# Shaping a nanobody to a DUF427 surface

The surface this nanobody covers is a patchwork of strands and loops, where charged side chains lie among aromatic rings, prolines and exposed backbone. It belongs to a DUF427 domain-containing protein from Actinomycetes, and the nanobody reaches it with its three binding loops, CDR1, CDR2 and CDR3. All structures and binding effects here are computed rather than measured, so they may be mistaken.

Target sequence: MAQGHTITIEKSERHVRVVRDGQVLAETDRALVLRETGCPPRYYLPAEDVRLELLTPSDTHTVCPFKGTASYWSLPGAPDLAWAYPDPKPEVAEIKDHLCFYEADVS

Starting nanobody: QVQLQESGGGLVQAGGSLRLSCTTSGFTIRLYSLSWFRQAPGEEREFVGAISGRGSYTYYADSVKGRFTISRDNAKNTFYLQMNSLKTEDTAVYYCAAFKAPDGFFYIEEFYDYWGQGTQVTVSS

Predicted complex (target, then binder):
Amino acid sequence: MAQGHTITIEKSERHVRVVRDGQVLAETDRALVLRETGCPPRYYLPAEDVRLELLTPSDTHTVCPFKGTASYWSLPGAPDLAWAYPDPKPEVAEIKDHLCFYEADVS
Amino acid sequence: QVQLQESGGGLVQAGGSLRLSCTTSGFTIRLYSLSWFRQAPGEEREFVGAISGRGSYTYYADSVKGRFTISRDNAKNTFYLQMNSLKTEDTAVYYCAAFKAPDGFFYIEEFYDYWGQGTQVTVSS
Repeated sequence: MAQGHTITIEKSERHVRVVRDGQVLAETDRALVLRETGCPPRYYLPAEDVRLELLTPSDTHTVCPFKGTASYWSLPGAPDLAWAYPDPKPEVAEIKDHLCFYEADVS
Repeated sequence: QVQLQESGGGLVQAGGSLRLSCTTSGFTIRLYSLSWFRQAPGEEREFVGAISGRGSYTYYADSVKGRFTISRDNAKNTFYLQMNSLKTEDTAVYYCAAFKAPDGFFYIEEFYDYWGQGTQVTVSS
């Protein structure tokens, strides 16, 4: 299991839209799909396609031994709903300047 | 102070069911994945299953898939392992553990910082 831990990152062919309480928080055709052993697929959205002005930076940080230190953003009623790796480990450098949301609609 | 406490272990006949509970305190649940591990006598501790901090994703070892279900009750700060169709090879001490991460590394025990004391499950034939 630990020897078989893999991360792959690919460009998504799908349109990704993140909506909460009727508000579009992000929308892009340029998402990256990160697939990781033991995890659901995660869509990382270019920061320029995220409405960061609607989000509040969080003091929360978490450490992934494979991806680095995550920083978070919140909304009222949705603390820490989004994260990013501002200084990702070299193996996942492609996700730099991308945000991932706990919930996103993919079409 | 993060604390985890298992309960609900016991003796059960093969084919039976048992429900384990893991009561948690001292952490922000949405940032922690909760996992169940088990250890049979003379064996290494092995992953059983996990639920993500927000509860949107569950992941199970192949040996228990379809028989075991993890769930959570946020109002009680309690996570459950429902074990059905129990087999003698399910006999083990069951541990709950918590890992702080936005993505799940649910099966890698070395990353879990917080562990319960364990509860014995014995499945007799």

Residues are numbered sequentially along each chain, without an antibody scheme. Every substitution is in the binder, and each trial is built on the running best and compared with it.

## CDR3 and the neighbouring CDR2 loop

Trial 1 makes F106L in CDR3, where the phenylalanine only grazes target G38. The modelled interaction is essentially unchanged, and the start remains the running best. Leucine finds no lasting contact, which suggests that the ring contributes little in this setting.

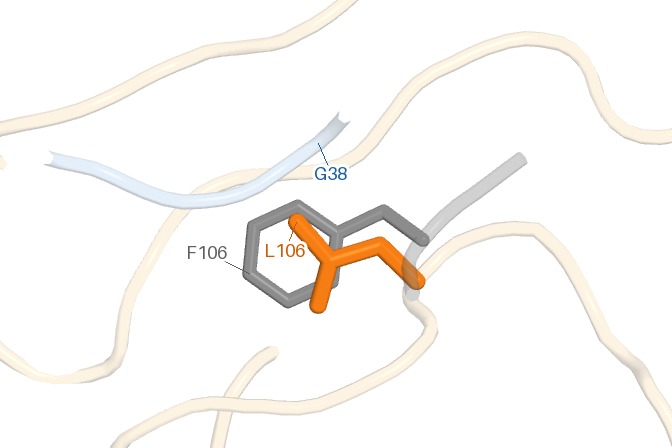
F106L beside target G38, with the old side chain gray, the new one orange and the target blue. Here and below, any dashes link polar atoms that lie close in one sampled model; some don't hold up in repeat predictions, and the text doesn't count them.

Trial 2, D103R, replaces a CDR3 aspartate that forms salt bridges with target R42 and K67, close to the target's likewise negative E36. The variant underperforms in silico and is dropped. It cannot be placed reliably on the target, plausibly because a positive side chain now faces positive partners.

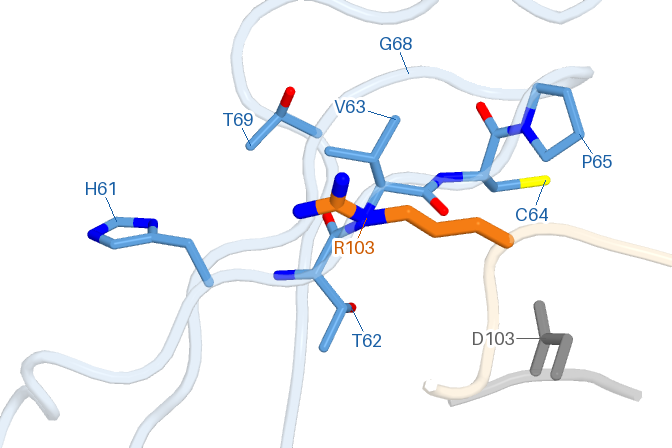
D103R laid onto the earlier pose, near target H61 to P65, G68 and T69.

Trial 3 is Y57S+G104Y. The CDR2 tyrosine rests on target C39 and P40, while the CDR3 glycine brushes target T37 and C39. The modelled interface deteriorates, so neither substitution stays. No dependable pose emerges, and either the loss of one ring or crowding by the new one could be responsible.

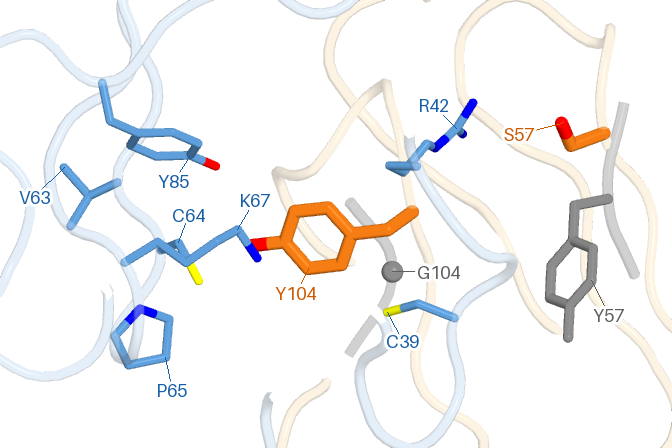
Y57S+G104Y, with target residues including C39, R42 and K67.

Trial 4, R54Y+D103K, changes the salt-bridging aspartate along with a CDR2 arginine that hydrogen-bonds to the backbone of target P79 and leans on target Y102. The modelled interaction gets weaker, and the pair is discarded. The binding geometry is uncertain. Charge reversal is again a likely cause, though removing the arginine may also matter.

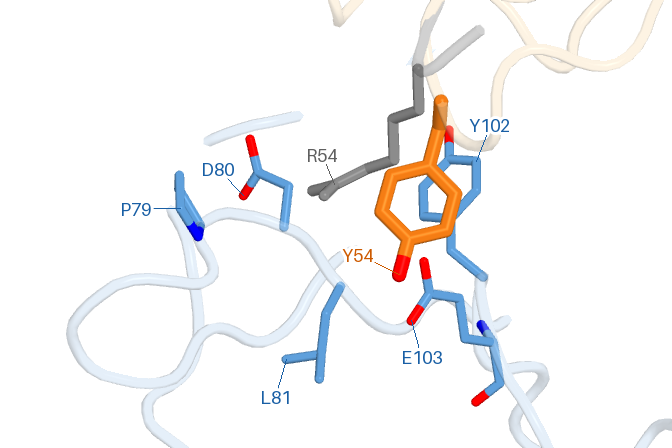
R54Y laid onto the earlier pose, near target P79, D80, L81, Y102 and E103.

In trial 5, F105P replaces a CDR3 ring lying against target H5, E36, C64 and F66. This variant outperforms the start in silico and becomes the running best. Proline sits against target H5, C39 and F66, while neighbouring binder F106 gains a backbone-to-backbone hydrogen bond with target G38 and contact with target P40. Because proline restricts the backbone, it may hold CDR3 in a shape that fits this target loop.

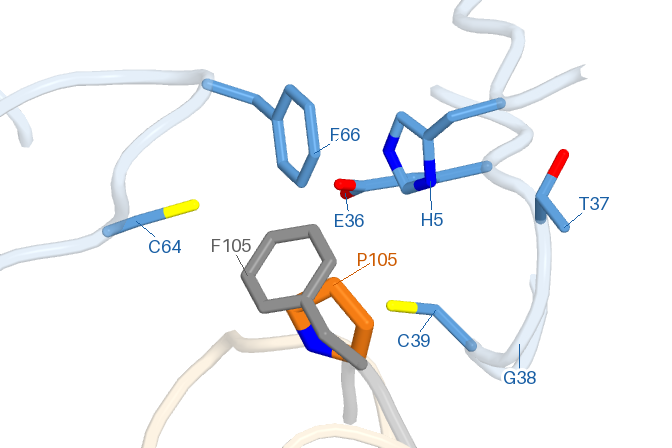
F105P among target H5, E36 to C39, C64 and F66.

## CDR1 and the aromatic contacts

Trial 6 makes L31V+Y107M. In the running best, the CDR1 leucine touches target P79 and Y102, and the CDR3 tyrosine hydrogen-bonds to target H5 while covering target T37 and G38. The modelled interface deteriorates, and the pair is set aside. Valine has no stable partner and methionine only skims target T37. Binder Y57 also loses a hydrogen bond and binder P105 some packing, so the smaller side chains may loosen the wider fit.

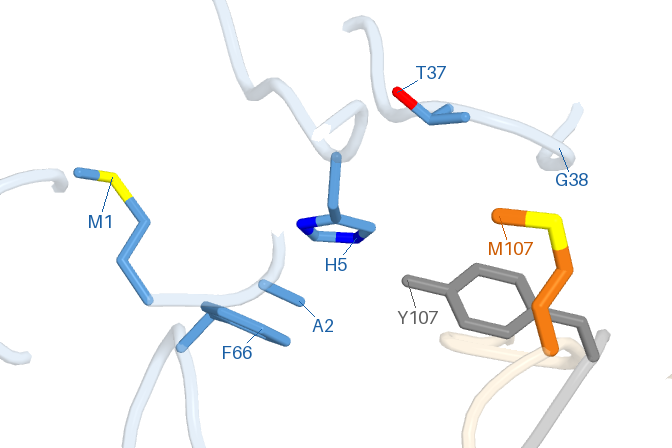
Y107M, with target M1, A2, H5, T37, G38 and F66.

Trial 7, G53Y+P105F, enlarges a CDR2 glycine that grazes target Y102 and removes the proline touching target H5, C39 and F66. The variant underperforms by a wide margin in silico and is dropped. Its placement is unresolved. Undoing the proline probably costs something, but the tyrosine's share cannot be separated.

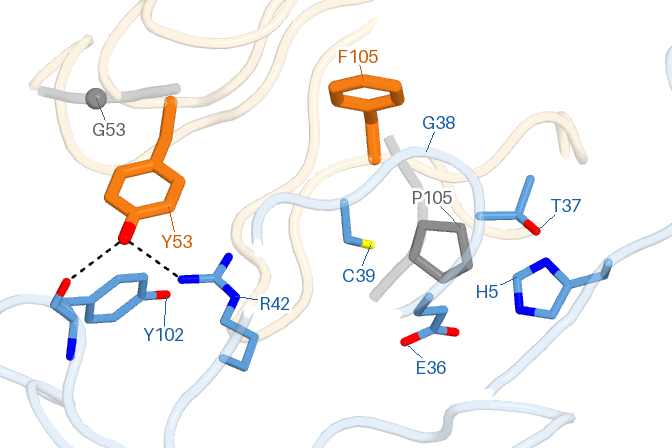
G53Y+P105F, with target residues including H5, C39, R42 and Y102.

Trial 8 is Y59H, at a CDR2 tyrosine resting on target G38. The modelled interaction gets weaker, so tyrosine stays. Histidine touches the same glycine, leaving the result unexplained by contacts, although a smaller, more polar ring might cover that backbone less well.

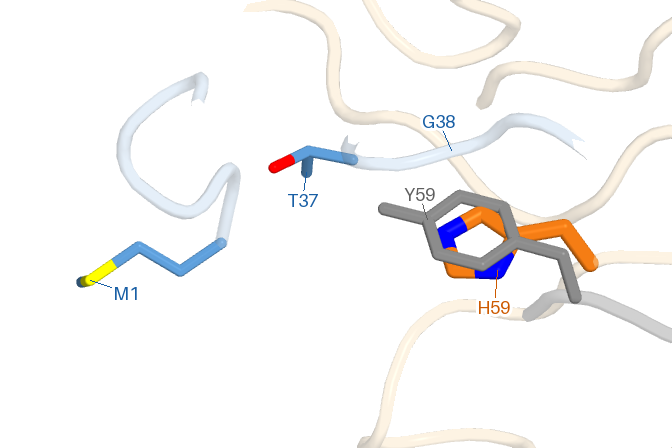
Y59H near target M1, T37 and G38.

Trial 9, R30K+Y107L, alters a CDR1 arginine salt-bridged to target E103 and the tyrosine that meets target H5, T37 and G38. The pair underperforms in silico and is not kept. The nanobody shifts: lysine has no persistent contact, and leucine retains only target T37. Binder K100 and F111 gain packing, but hydrogen bonds to the backbone of target G38 and C39 disappear. As in trial 6, losing the tyrosine's bond to target H5 may contribute.

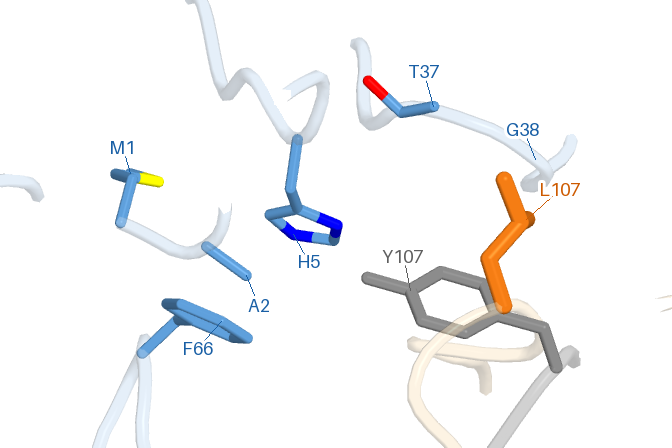
Y107L, with target M1, A2, H5, T37, G38 and F66.

Trial 10 is L31Y+A101S. The leucine lies against target P79 and Y102, whereas the CDR3 alanine has no regular partner. With both changed, the modelled interface deteriorates and the running best stands. Tyrosine merely brushes target G77, A78 and Y102, as serine does target T62 and Y72. Such glancing contacts may be a poor exchange for leucine's closer fit.

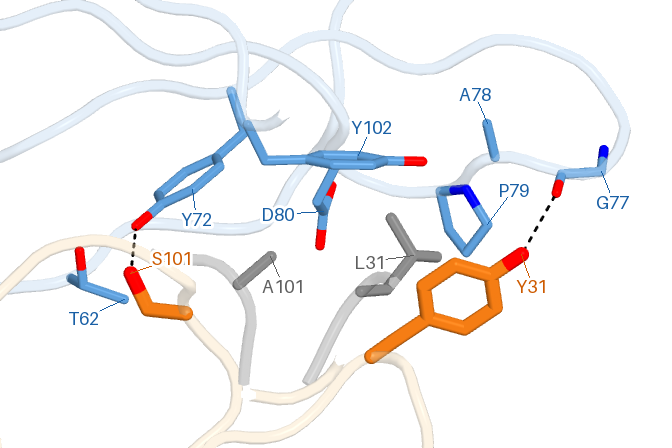
L31Y+A101S, with target T62, Y72, G77 to D80 and Y102.

Trial 11 makes Y57M+D103F. The tyrosine covers target C39 and P40 and hydrogen-bonds to the C39 backbone. The aspartate now bridges to target K67, hydrogen-bonds to target Y44 and W83, and touches target Y85. The modelled interaction gets much weaker, and both are rejected. No trustworthy pose results, perhaps because neither replacement can reproduce those polar bonds.

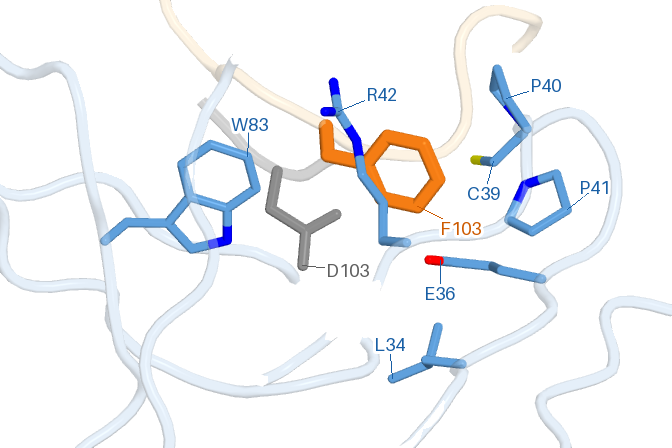
D103F, with target residues including E36, R42 and W83.

In trial 12, F111Y adds a hydroxyl to a CDR3 ring that lightly touches target V63, C64 and P65. The variant performs about the same in silico and is not carried forward. Tyrosine settles against target V63 and hydrogen-bonds to its backbone, a bond that may only repay the cost of displacing water.

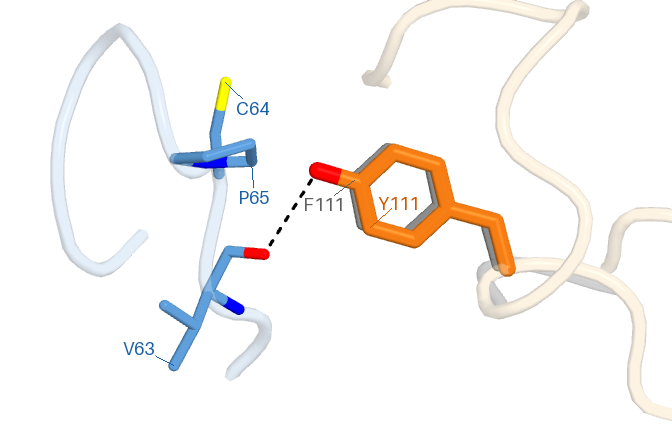
F111Y beside target V63, C64 and P65.

## Around target G38, P40 and Y102

Trial 13, Y57N, changes only the tyrosine that lies over target C39 and P40 and bonds to the backbone there. The modelled interface deteriorates, so tyrosine is retained. The new contacts cannot be assigned with confidence. Asparagine can form hydrogen bonds too, but probably lacks the reach and broad face that suit this loop.

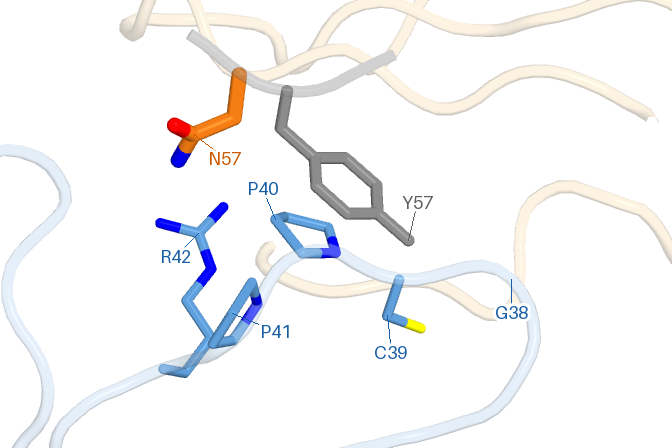
Y57N beside target G38 to R42.

Trial 14 is G53K+F106L. The glycine just reaches target Y102, while the phenylalanine touches target G38 and P40 and shares a backbone hydrogen bond with that G38. The modelled interaction gets stronger, and both substitutions enter the running best. Lysine lies against target Y102, and leucine preserves the backbone bond. Binder Y57 gains contact with target G38, as does binder P102 with target D80. The neutral trial 1 hints that lysine is responsible, but F106L was tested there in a different CDR3.

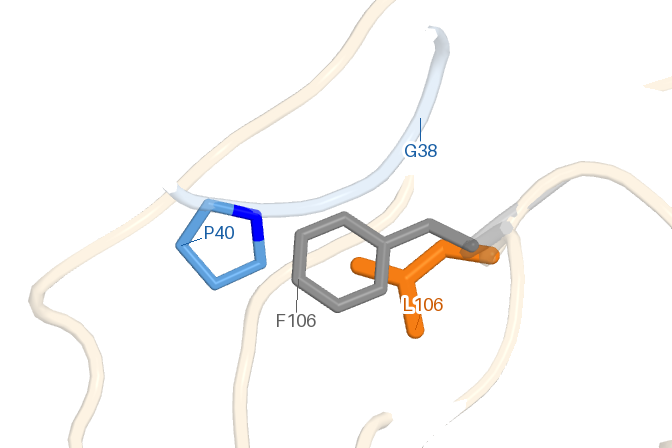
F106L beside target G38 and P40.

Trial 15 makes L106S, where leucine's contact is that backbone bond to target G38. Serine underperforms in silico, and leucine stays. The bond survives and serine adds another to the same glycine, so the contacts do not explain the loss. A larger, nonpolar side chain may support the loop better.

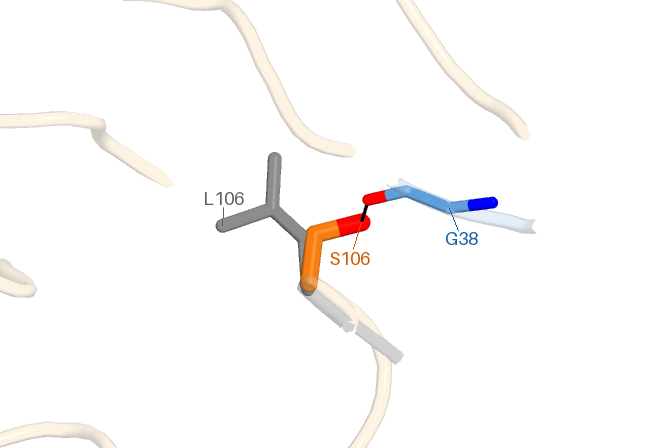
L106S beside target G38.

Trial 16, K53L+A101N, replaces the lysine on target Y102 and an alanine now grazing target T62 and Y72. The modelled interface deteriorates, leaving the running best as it is. Leucine still meets target Y102 and asparagine presses on target T62, but binder P102 loses target D80 and binder F111 loses target V63. A small disturbance of CDR3 could be the cause.

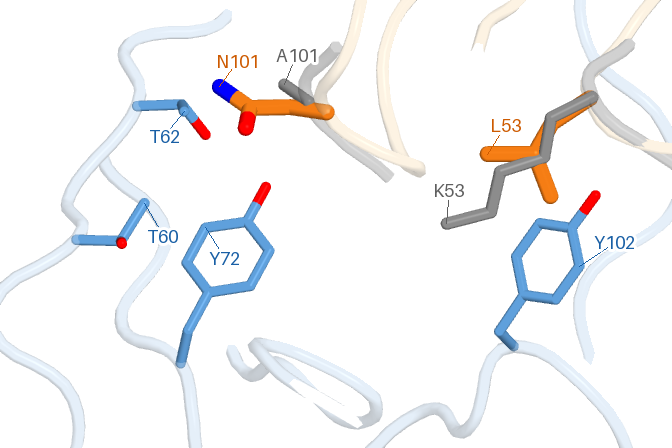
K53L+A101N, with target T60, T62, Y72 and Y102.

Trial 17 is K53I+G55D, changing the same lysine on target Y102 and a CDR2 glycine without a consistent partner. The pair outperforms the running best in silico and takes its place. Isoleucine makes no lasting contact, but aspartate fits against target P40 and Y102 and forms a salt bridge with target R42. Binder R54 trades a salt bridge with target E103 for a hydrogen bond to the backbone of target P79, which binder L31 also touches again. The new charge pair is a plausible source of the gain, though neither substitution is tested alone.

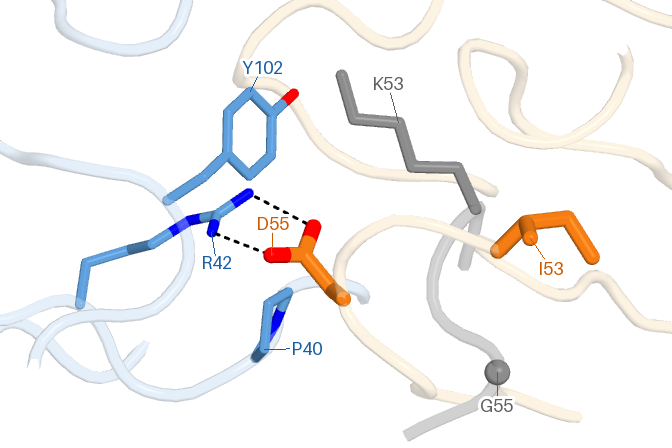
K53I+G55D near target P40, R42 and Y102, with the old binder laid onto the new pose.

Trial 18, D55M, swaps out the aspartate that engages target P40, R42 and Y102. The modelled interaction gets far weaker, so aspartate remains. Methionine finds no stable hold on the target, supporting the idea that this spot suits a short, negative side chain.

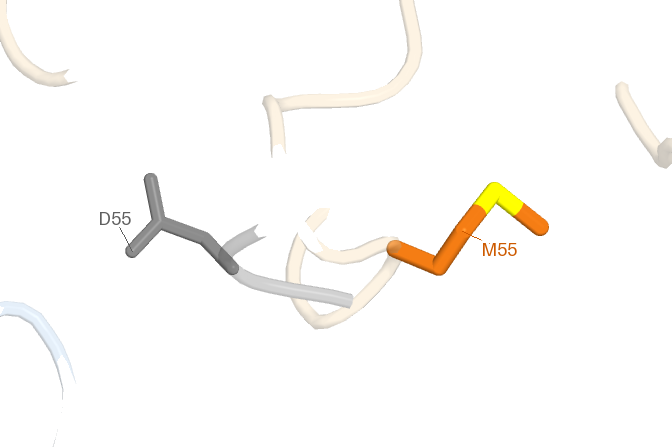
D55M, with the old binder laid onto the new pose and no target residue near enough to draw.

Trial 19 makes Y57V, at the tyrosine spanning target G38, C39 and P40 and bonded to the C39 backbone. The modelled interface deteriorates sharply, and the substitution is dropped. Valine reaches only target P40, and the nanobody shifts. Despite some new packing, binder D103 loses its salt bridge to target K67 and its contact with target W83, while binder D55 leaves target Y102. The tyrosine therefore seems to help position both CDR2 and CDR3.

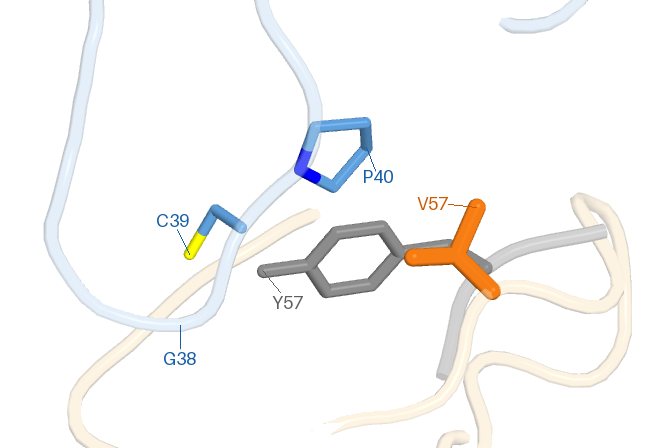
Y57V beside target G38, C39 and P40.

## The whole interface

The overall best is the design from trial 17. It carries G53I+G55D+F105P+F106L, greatly outperforms the start in silico, and has a confidently predicted interface.

Final nanobody: QVQLQESGGGLVQAGGSLRLSCTTSGFTIRLYSLSWFRQAPGEEREFVGAISIRDSYTYYADSVKGRFTISRDNAKNTFYLQMNSLKTEDTAVYYCAAFKAPDGPLYIEEFYDYWGQGTQVTVSS

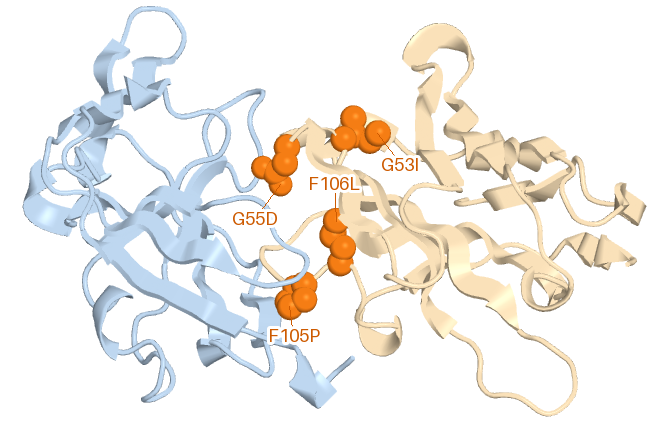
The final complex, with the target pale blue, the binder pale orange and side chains that differ from the start as orange spheres.

The predictions favor short acidic side chains facing the target's positive charges. Binder D103 pairs with target R42 and K67 and hydrogen-bonds to target Y85, while binder D55 engages the same arginine from CDR2.

Along the target loop from T37 to P40, they favor tyrosines at binder positions 57 and 59, and probably at 107, which also bonds to target H5 but is only changed in pairs. Proline suits binder position 105, followed by a nonpolar residue whose backbone meets target G38. At the edges, binder L31 and R54 hold target P79, and binder position 111 accepts phenylalanine or tyrosine. The preference at binder position 53 remains unsettled.

The changes to avoid in the binder, according to these models, are a positive charge at 103, methionine in place of the acid at 55, smaller replacements for the tyrosines, and serine at 106. An extra hydrogen bond alone does not ensure stronger predicted binding, and the favored design combines matched charges with close packing against the target's loops.